# Tuning a minibinder against an Acinetobacter DUF4265 protein

A loop phenylalanine stands out at this site on the DUF4265 domain-containing protein of Acinetobacter bereziniae, beside strands bearing both hydrophobic and charged side chains. The binder was a helical protein of 63 residues. All structures and binding outcomes here were computed, and none came from an assay.

Target sequence: MEKGVERIIIPYYNVENILSKEIVFGKKINDNKYAIENIPLYVDNLALGDVLLVERLDDGKLYFEDLIEKSENSTVRIIFFKYDEVFVQKILKEIEGFGVSWVGFEGGSYFSMNIKKELNYKPIRDFLATYSSIVDYEESCLSDKHRNDLLLI

Starting binder: QSNLEPGESIELAKAARAILRNYYGEEEEEEEEEPEFTPKEQEILDRVLELFGPEFIEWLKSQ

Predicted starting complex, target first:
């Protein structure tokens, strides 16, 4: 683990209003500010590189308090319905061809993508839409820049 | 083809994860007690099982 990188606990409520949590890795900027170092898998509205306000509680652990600086990267999640592992790998390779990185359930069906702010999101979204009967996607955190990519036909 | 809106399957999977983590969750692996899910929780788990298979359910328990 790199110097100054710690686990940050992010509690959140899902759409069914069930409390859950996700642990991300953050690189220390100062005692109360950490930049996310990994692609978030479950929480909404956060992306790789976002700067978080955090608080260390009595248990010695860091807890998310607020998003204070957007990286302008985006987080888009995908899930394959009735998947064939060969087919999943084919789609993931094409996604990587756009310059997109991902994490998730290897050999499985659920993945979280990081889309760097420098990438044009429109062709990536169009690619996902092509496979909409087999792959579902969710724009869990879409930056203003990437929203604009969709509008600037 | 599907009647699902974009992202609905993702949110369903995330709900299933939360349900499973609450029952098996943050603590050390405990005894394999039969969990007692509410009818709503069971419906969500059944849909996720149908859509994505049992191996995905097992993966969610550890996430």
């Amino acid at each position: 683990m790199e110097k100054g990188v710690e686990r940050i606990i992010i509690p959140y409520y899902n759409v069914e209003n069930i409390l859950s949590k996700e642990i991300v890795f953050g690189k220390k900027i100062n005692d109360n500010k950490y930049a996310i170092e990994n692609i978030p898998l479950y929480v909404d509205n956060l992306a790789l590189g976002d700067v978080l306000l955090v608080e260390r509680l009595d248990d010695g652990k860091l807890y998310f308090e607020d998003l204070i600086e957007k990286s302008e990267n985006s987080t888009v999640r995908i899930i394959f319905f009735k998947y064939d592992e060969v087919f999943v790998q084919k789609i993931l390779k094409e996604i990587e061809g756009f310059g997109v990185s991902w994490v998730g359930f290897e050999g499985g069906s659920y993945f979280s993508m990081n889309i760097k702010k420098e990438l044009n999101y429109k062709p990536i979204r169009d690619f996902l839409a092509t496979y909409s009967s087999i792959v579902d996607y969710e724009e869990s955190c879409l930056s203003d820049k990437h929203r604009n990519d969709l509008l600037l036909i | 083809q599907s009647n699902l809106e974009p992202g609905e399957s993702i949110e369903l999977a995330k709900a299933a994860r939360a349900i499973l983590r609450n029952y098996y969750g943050e603590e050390e692996e405990e005894e394999e007690e039969e969990p007692e899910f509410t009818p709503k929780e069971q419906e969500i788990l059944d849909r996720v099982l149908e859509l994505f298979g049992p191996e995905f359910i097992e993966w969610l328990k550890s996430q």

## 1. Binder positions 6, 10, 14 and 44

The first variant changed proline 6 to serine, isoleucine 10 to valine, lysine 14 to arginine and isoleucine 44 to methionine. Pro6 had grazed target Asp136, Ile10 had lain against the strands around target Ile79, Lys14 had formed salt bridges with target Asp44 and Glu138, and Ile44 had touched target Glu16.

The variant's predicted binding fell far short of the starting design's. No reliable complex emerged, leaving the cause unassigned.

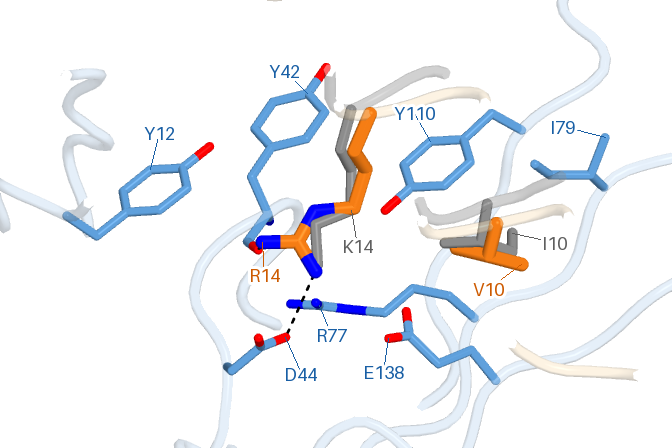
Lysine 14 to arginine and isoleucine 10 to valine near target Asp44, Ile79 and Glu138, with old side chains gray, new ones orange and target residues blue. Dashes in these pictures mark polar contacts in a single prediction; the text follows the consensus of the predictions, so the two can differ.

## 2. Binder position 56

Phenylalanine 56 to leucine replaced a ring in helix 4 that had rested on target Ile79, Phe105 and Tyr110. Taken on its own, the mutation appeared to favor predicted binding, and it was carried forward.

Leu56 touched only target Phe105, while binder Glu55 gained contact with that ring and binder Trp59 reached target Gly104. The smaller side chain may have let the helix settle better, although binder Lys14 lost its bridge to target Glu138.

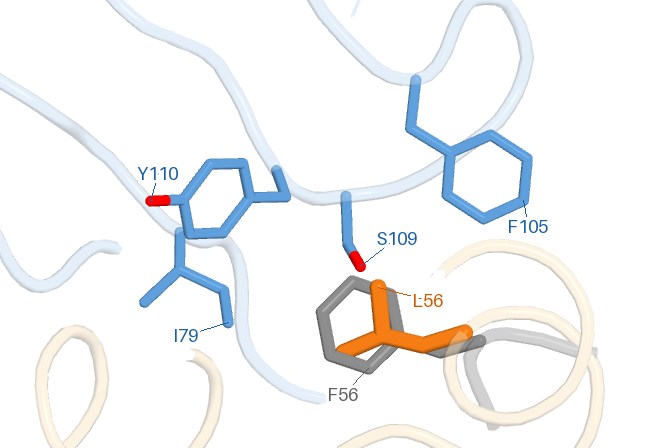
Phenylalanine 56 to leucine beside target Ile79, Phe105 and Tyr110.

## 3. Binder positions 14 and 52

Lysine 14 to phenylalanine came with phenylalanine 52 to leucine. Lys14 had bonded to target Asp44 and the Tyr42 backbone, and Phe52 had covered target Ile79, Phe80 and Phe81.

The pair appeared to impair predicted binding severely. With no dependable placement of the binder, crowding at position 14 could not be separated from lost packing at 52.

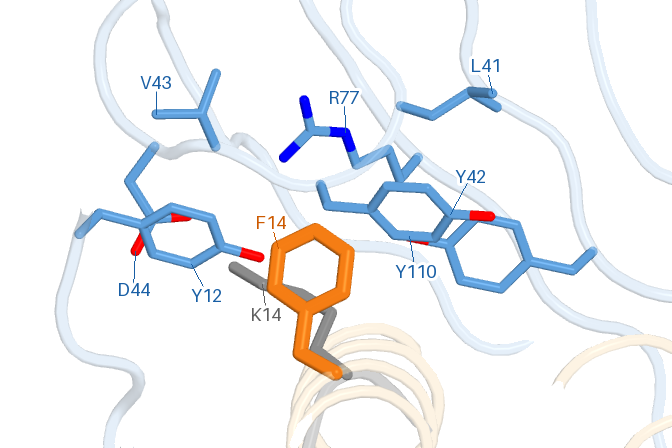
Lysine 14 to phenylalanine, overlaid on the earlier pose, near target Tyr42, Asp44 and Arg77.

## 4. Binder positions 9, 10, 59 and 60

This variant combined serine 9 to glycine, isoleucine 10 to valine, tryptophan 59 to methionine and leucine 60 to phenylalanine. Ser9 had met target Asp136, and Ile10 had contacted target Arg77, Ile78, Ile79, Tyr110 and Glu138. Trp59 had spanned target Tyr42, Gly104, Phe105 and Tyr110, while Leu60 had grazed that same Tyr42.

Next to the best design so far, the variant was predicted to bind better, and all four mutations were kept. Val10 gave up target Tyr110 but reached Asp136 and Tyr137, and its backbone joined that of Gly9 in hydrogen bonding to the aspartate. Met59 retained target Phe105, and Phe60 remained peripheral. Smaller residues may have brought the start of helix 1, with its free backbone NH groups, closer to the carboxylate, though no mutation was isolated.

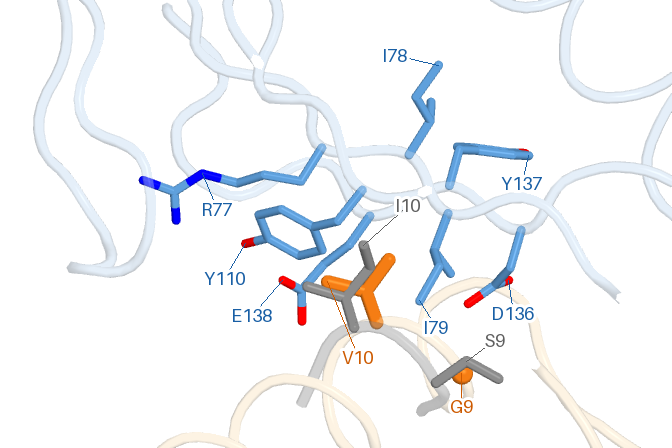
Isoleucine 10 to valine and serine 9 to glycine beside target Ile79, Asp136 and Tyr137.

## 5. Binder positions 1, 10, 50 and 52

The mutations were glutamine 1 to asparagine, valine 10 to phenylalanine, glutamate 50 to glutamine and phenylalanine 52 to methionine. Gln1 and Phe52 had touched target Phe81, Val10 had sat on the target's strands, and Glu50 had skimmed target Lys82.

The computed outcome was a large loss of binding, without a credible complex. A ring at position 10 may have been too bulky, but the other changes could have contributed.

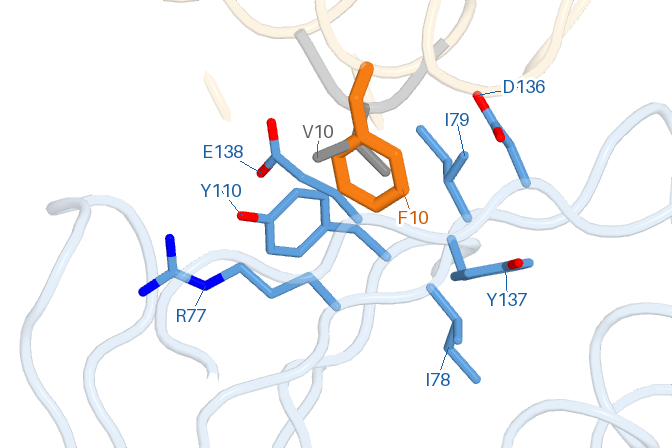
Valine 10 to phenylalanine among target Arg77, Ile79 and Asp136.

## 6. Binder positions 11 and 59

Glutamate 11 to glutamine removed a negative charge near target Asp44 and Glu138, and methionine 59 to alanine shortened a side chain resting on target Phe105. The variant's predicted binding paralleled that of the best design so far, and it was not kept.

Gln11 hydrogen bonded to target Glu138 and touched target Val15, while Ala59 hardly reached target Phe105. Relief of repulsion may have offset the lost packing, or both may have mattered little.

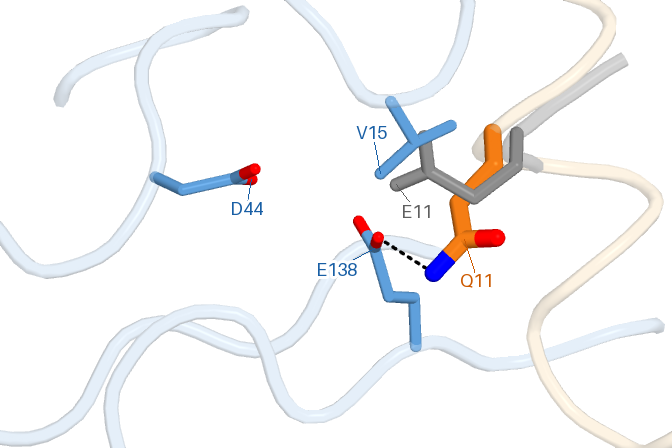
Glutamate 11 to glutamine near target Val15, Asp44 and Glu138.

## 7. Binder positions 11 and 55

Glutamate 11 to aspartate accompanied glutamate 55 to aspartate. Glu11 had lain against target Glu138, whereas Glu55 no longer had a steady partner.

Taken together, the mutations appeared to disfavor predicted binding strongly, and no trustworthy contacts were available to explain it. Aspartate keeps the charge but suits helices less well, which may have unsettled the binder.

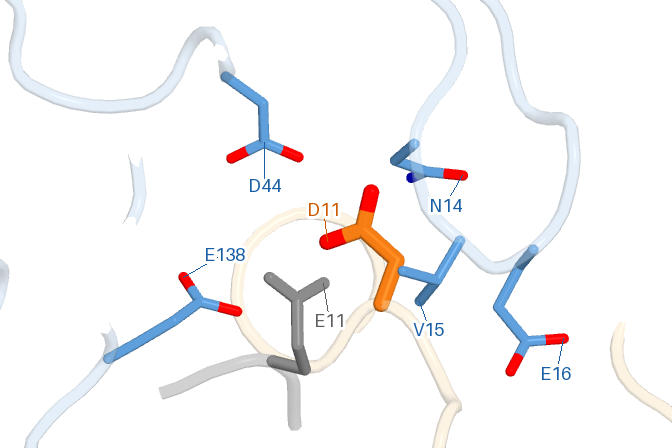
Glutamate 11 to aspartate, overlaid on the earlier pose, near target Asp44 and Glu138.

## 8. Binder position 17

Arginine 17 to phenylalanine altered a helix 1 residue that had leaned on target Tyr42. The mutation appeared to impair modelled binding.

Phe17 still met that tyrosine, but binder Pro6 lost target Tyr137. The rigid ring may have shifted the helix where a flexible arginine could adapt.

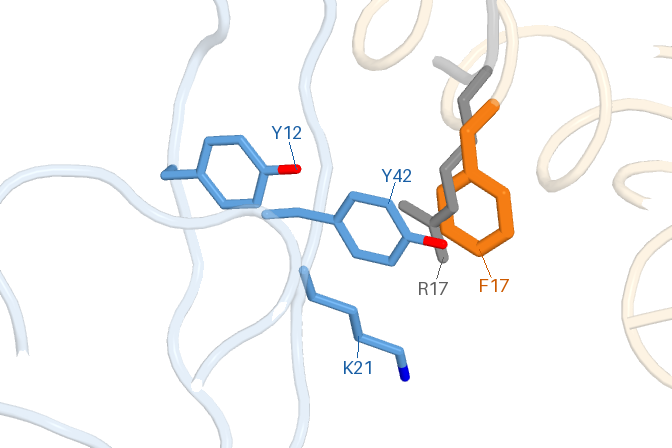
Arginine 17 to phenylalanine beside target Tyr12, Lys21 and Tyr42.

## 9. Binder positions 10, 14, 15 and 55

This variant carried valine 10 to proline, lysine 14 to arginine, alanine 15 to lysine and glutamate 55 to aspartate. Val10's backbone had bonded to target Asp136, Lys14 had bridged target Asp44 and Glu138, Ala15 had touched target Val15, and Glu55 had been free.

Next to the best design so far, it was predicted to bind far worse, and its placement was uncertain. Proline has no backbone NH to offer the target's aspartate, one plausible cause among several.

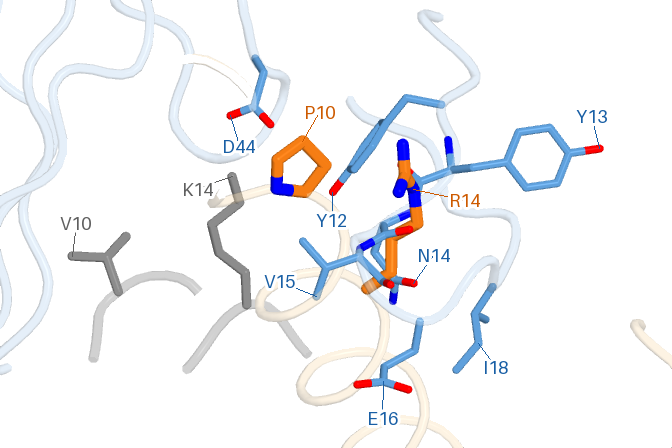
Valine 10 to proline and lysine 14 to arginine, overlaid on the earlier pose, with target Val15, Glu16 and Asp44.

## 10. Binder positions 4 and 22

Leucine 4 to lysine was paired with asparagine 22 to glutamate. Leu4, in the opening loop, had rested on target Phe81, and Asn22 had brushed target Ile18 and Leu19.

The outcome was a large predicted loss of binding, with no well-defined complex. Both mutations put charge beside hydrophobic target residues, which was probably unfavorable.

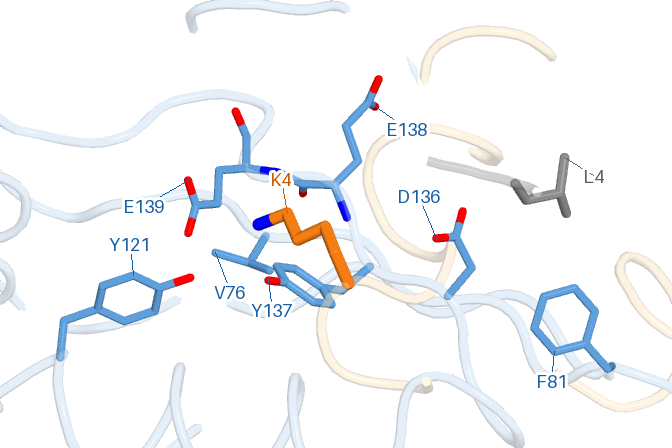
Leucine 4 to lysine, overlaid on the earlier pose, with target Phe81 and Tyr137.

## 11. Binder positions 10 and 40

Valine 10 to tryptophan enlarged the residue seated by target Ile79 and Asp136, while lysine 40 to arginine changed a neighbor of target Glu16. In predicted binding, the variant underperformed the best design so far.

Trp10 hydrogen bonded to target Glu138, and Arg40 formed a salt bridge with target Glu16. However, binder Gly7 lost its backbone pairing with target Tyr137, and binder Gln1 and Pro6 lost contacts too. The large indole may have lifted the opening loop, costing more than the new bonds returned.

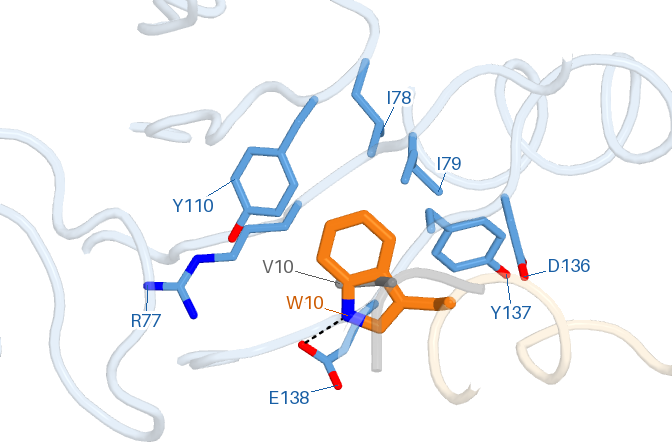
Valine 10 to tryptophan among target Ile79, Tyr137 and Glu138.

## 12. Binder positions 18 and 55

Alanine 18 to tyrosine came with glutamate 55 to serine. Ala18 had touched target Asn14, and Glu55 had made no lasting contact. Together, the mutations appeared to disfavor computed binding heavily.

Tyr18 reached target Asn14 and Ser20, and Ser55 stayed free, but binder Gln1, Pro6 and Val10 each lost packing. Bulk at position 18 may have tilted the start of helix 1 away.

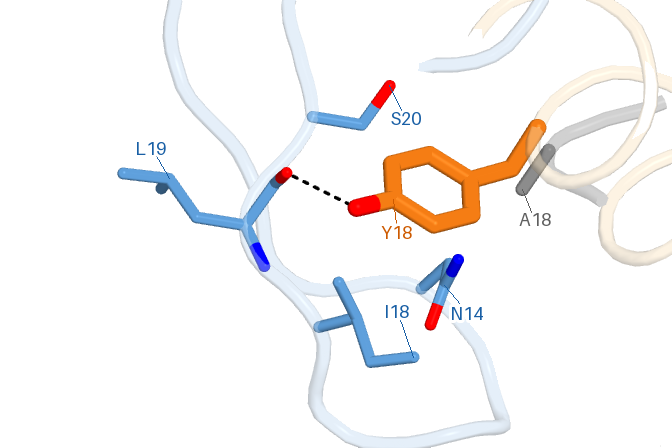
Alanine 18 to tyrosine near target Asn14, Ile18 and Ser20.

## 13. Binder positions 1, 10, 50 and 52

The mutations were glutamine 1 to tyrosine, valine 10 to serine, glutamate 50 to arginine and phenylalanine 52 to tyrosine. Val10 and Phe52 had shared target Ile79, Gln1 had met target Phe81, and Glu50 had lain near target Lys82.

The set appeared to impair predicted binding greatly and yielded no reliable structure. Hydroxyls on a hydrophobic patch, or arginine near the target's lysine, could have been responsible.

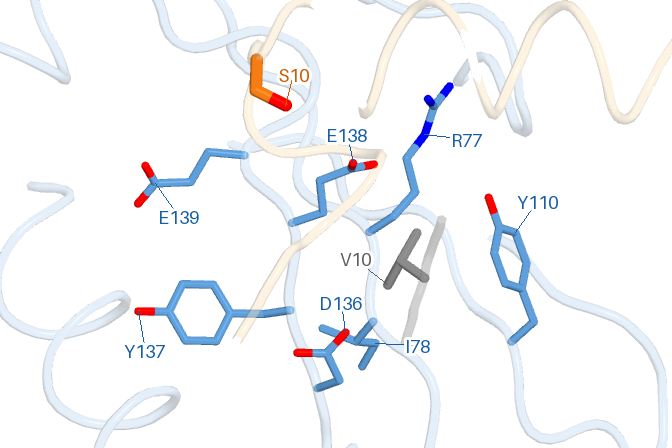
Valine 10 to serine, overlaid on the earlier pose, near target Arg77, Asp136 and Glu138.

## 14. Binder position 2

Serine 2 to proline changed a loop residue with no stable target partner. The variant was predicted to bind about as well as the best design so far, which stayed unchanged.

Pro2 settled on target Phe81 as binder Gln1 left it, apparently an even trade.

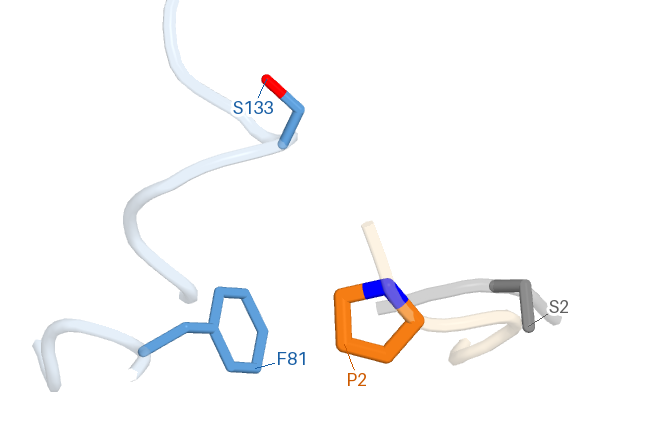
Serine 2 to proline near target Phe81 and Ser133.

## 15. Binder position 44

Isoleucine 44 to leucine reshaped a helix 3 side chain lying against target Glu16. The computed outcome was no real change in binding, and isoleucine stayed.

Leu44 kept the same contact, and binder Leu56 gained target Ile79. Either aliphatic isomer seemed to fit.

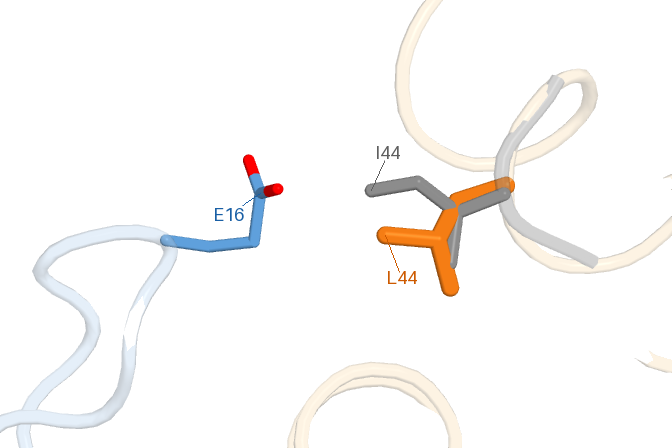
Isoleucine 44 to leucine beside target Glu16.

## 16. Binder position 44

Isoleucine 44 to histidine replaced the same neighbor of target Glu16. The variant's predicted binding fell far below that of the best design so far.

No convincing complex formed. Since leucine was tolerated, the position probably needed aliphatic character, perhaps to support the binder's own fold.

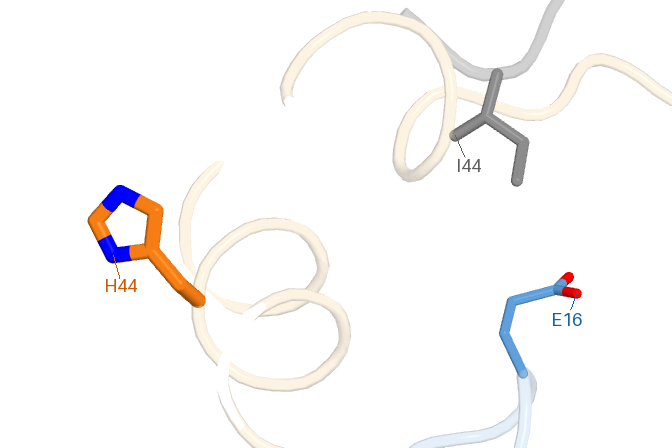
Isoleucine 44 to histidine, overlaid on the earlier pose, beside target Glu16.

## 17. Binder positions 52 and 55

Phenylalanine 52 to leucine was combined with glutamate 55 to aspartate. Phe52 had covered target Ile79, Phe80 and Phe81, while Glu55 had no regular partner. As a pair, the mutations appeared to disfavor predicted binding.

Leu52 missed target Phe80, Asp55 remained free, and binder Gln1 and Leu51 came off target Phe81. Leucine probably filled this patch less fully than the ring, though aspartate may also have weakened helix 4.

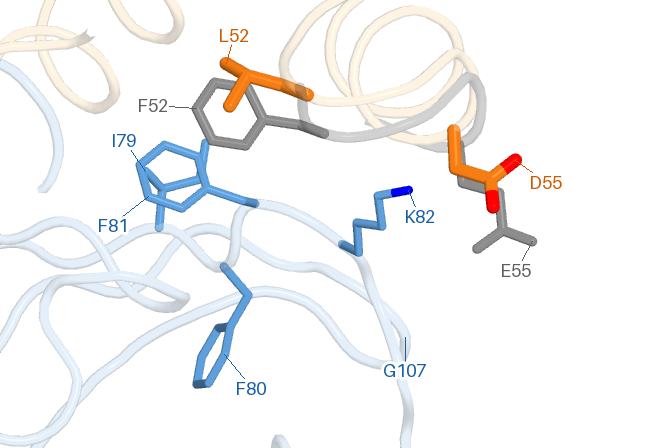
Phenylalanine 52 to leucine and glutamate 55 to aspartate near target Ile79, Phe80 and Phe81.

## 18. Binder positions 11, 13, 15 and 59

This variant changed glutamate 11 to tyrosine, alanine 13 to glutamate, alanine 15 to proline and methionine 59 to phenylalanine. Glu11 had touched target Glu138, Ala13 had grazed target Ile79 and Tyr110, Ala15 had met target Val15, and Met59 had rested on target Phe105.

The combination appeared to impair modelled binding severely, leaving the binder's position unresolved. Proline in the middle of helix 1 was a likely contributor, but was not tested alone.

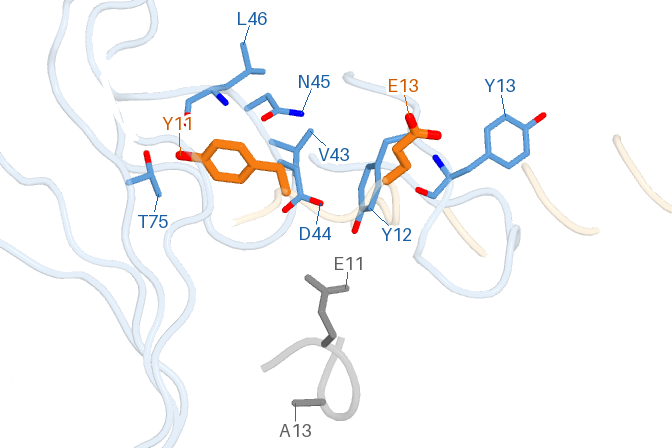
Glutamate 11 to tyrosine and alanine 13 to glutamate, overlaid on the earlier pose, with target Tyr12, Val43 and Asp44.

## 19. Binder positions 2 and 14

Serine 2 to proline returned alongside lysine 14 to leucine. Ser2 had been free, while Lys14 had bonded to target Asp44, Glu138 and the Tyr42 backbone, close to the positive charge of target Arg77.

Next to the best design so far, the variant was predicted to bind better, and both mutations were kept. Pro2 lay on target Phe81, and Leu14 nestled among target Val15, Tyr42, Arg77 and Tyr110. Because the proline alone had been neutral, leucine probably supplied the gain. A medium-sized hydrophobic residue may have suited this pocket better than a charge that had to shed water beside an arginine, with the phenylalanine of variant 3 perhaps too large.

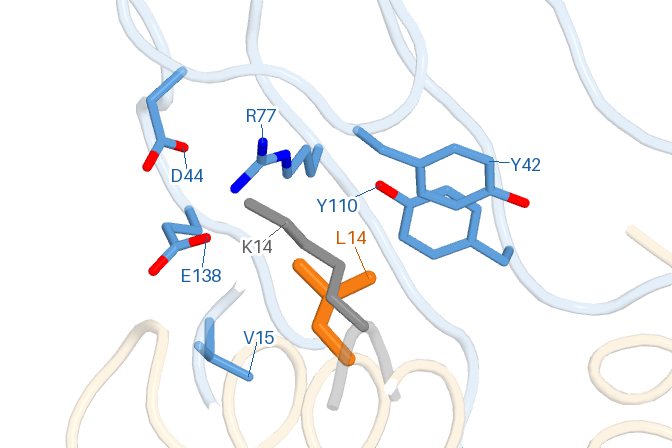
Lysine 14 to leucine among target Val15, Tyr42, Arg77 and Tyr110.

## What the predictions favored

Variant 19 was the best overall and was predicted to bind far better than the start. It accumulated Pro2, Gly9, Val10, Leu14, Leu56, Met59 and Phe60, and its interface was modelled with confidence.

Final binder: QPNLEPGEGVELALAARAILRNYYGEEEEEEEEEPEFTPKEQEILDRVLELFGPELIEMFKSQ

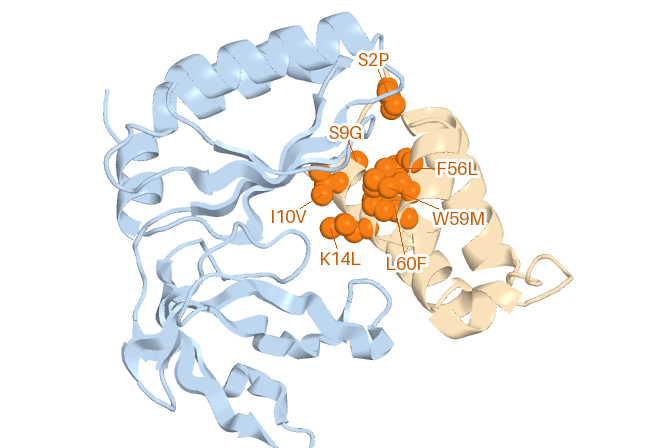
The final complex, with the target pale blue, the binder pale orange and side chains that differ from the start as orange spheres.

The predictions favored a close backbone fit at the start of helix 1, where binder residues 7 to 10 hydrogen bonded to target Asp136 and binder Gly7 paired with target Tyr137. Glycine at 9 and a compact valine at 10 suited that fit. At position 14, leucine's packing was preferred to lysine's salt bridges, while position 17 fared better with arginine than phenylalanine against target Tyr42.

Hydrophobic contacts carried much of the rest. Binder Pro2, Leu4, Leu51 and the aromatic Phe52 gathered around target Phe81, while binder Leu56, Met59 and Phe60 met target Ile79, Phe105 and Tyr110, respectively. Leucine outdid phenylalanine at 56, and position 44 accepted isoleucine or leucine but not histidine.

Other warnings came from combined mutations and were less certain. The predictions argued against large rings at binder positions 10 and 18, charge at 4, replacement of Phe52, and proline or aspartate introduced into helix 1. New side-chain contacts did not improve predicted binding when the opening loop lost its hold on target Tyr137.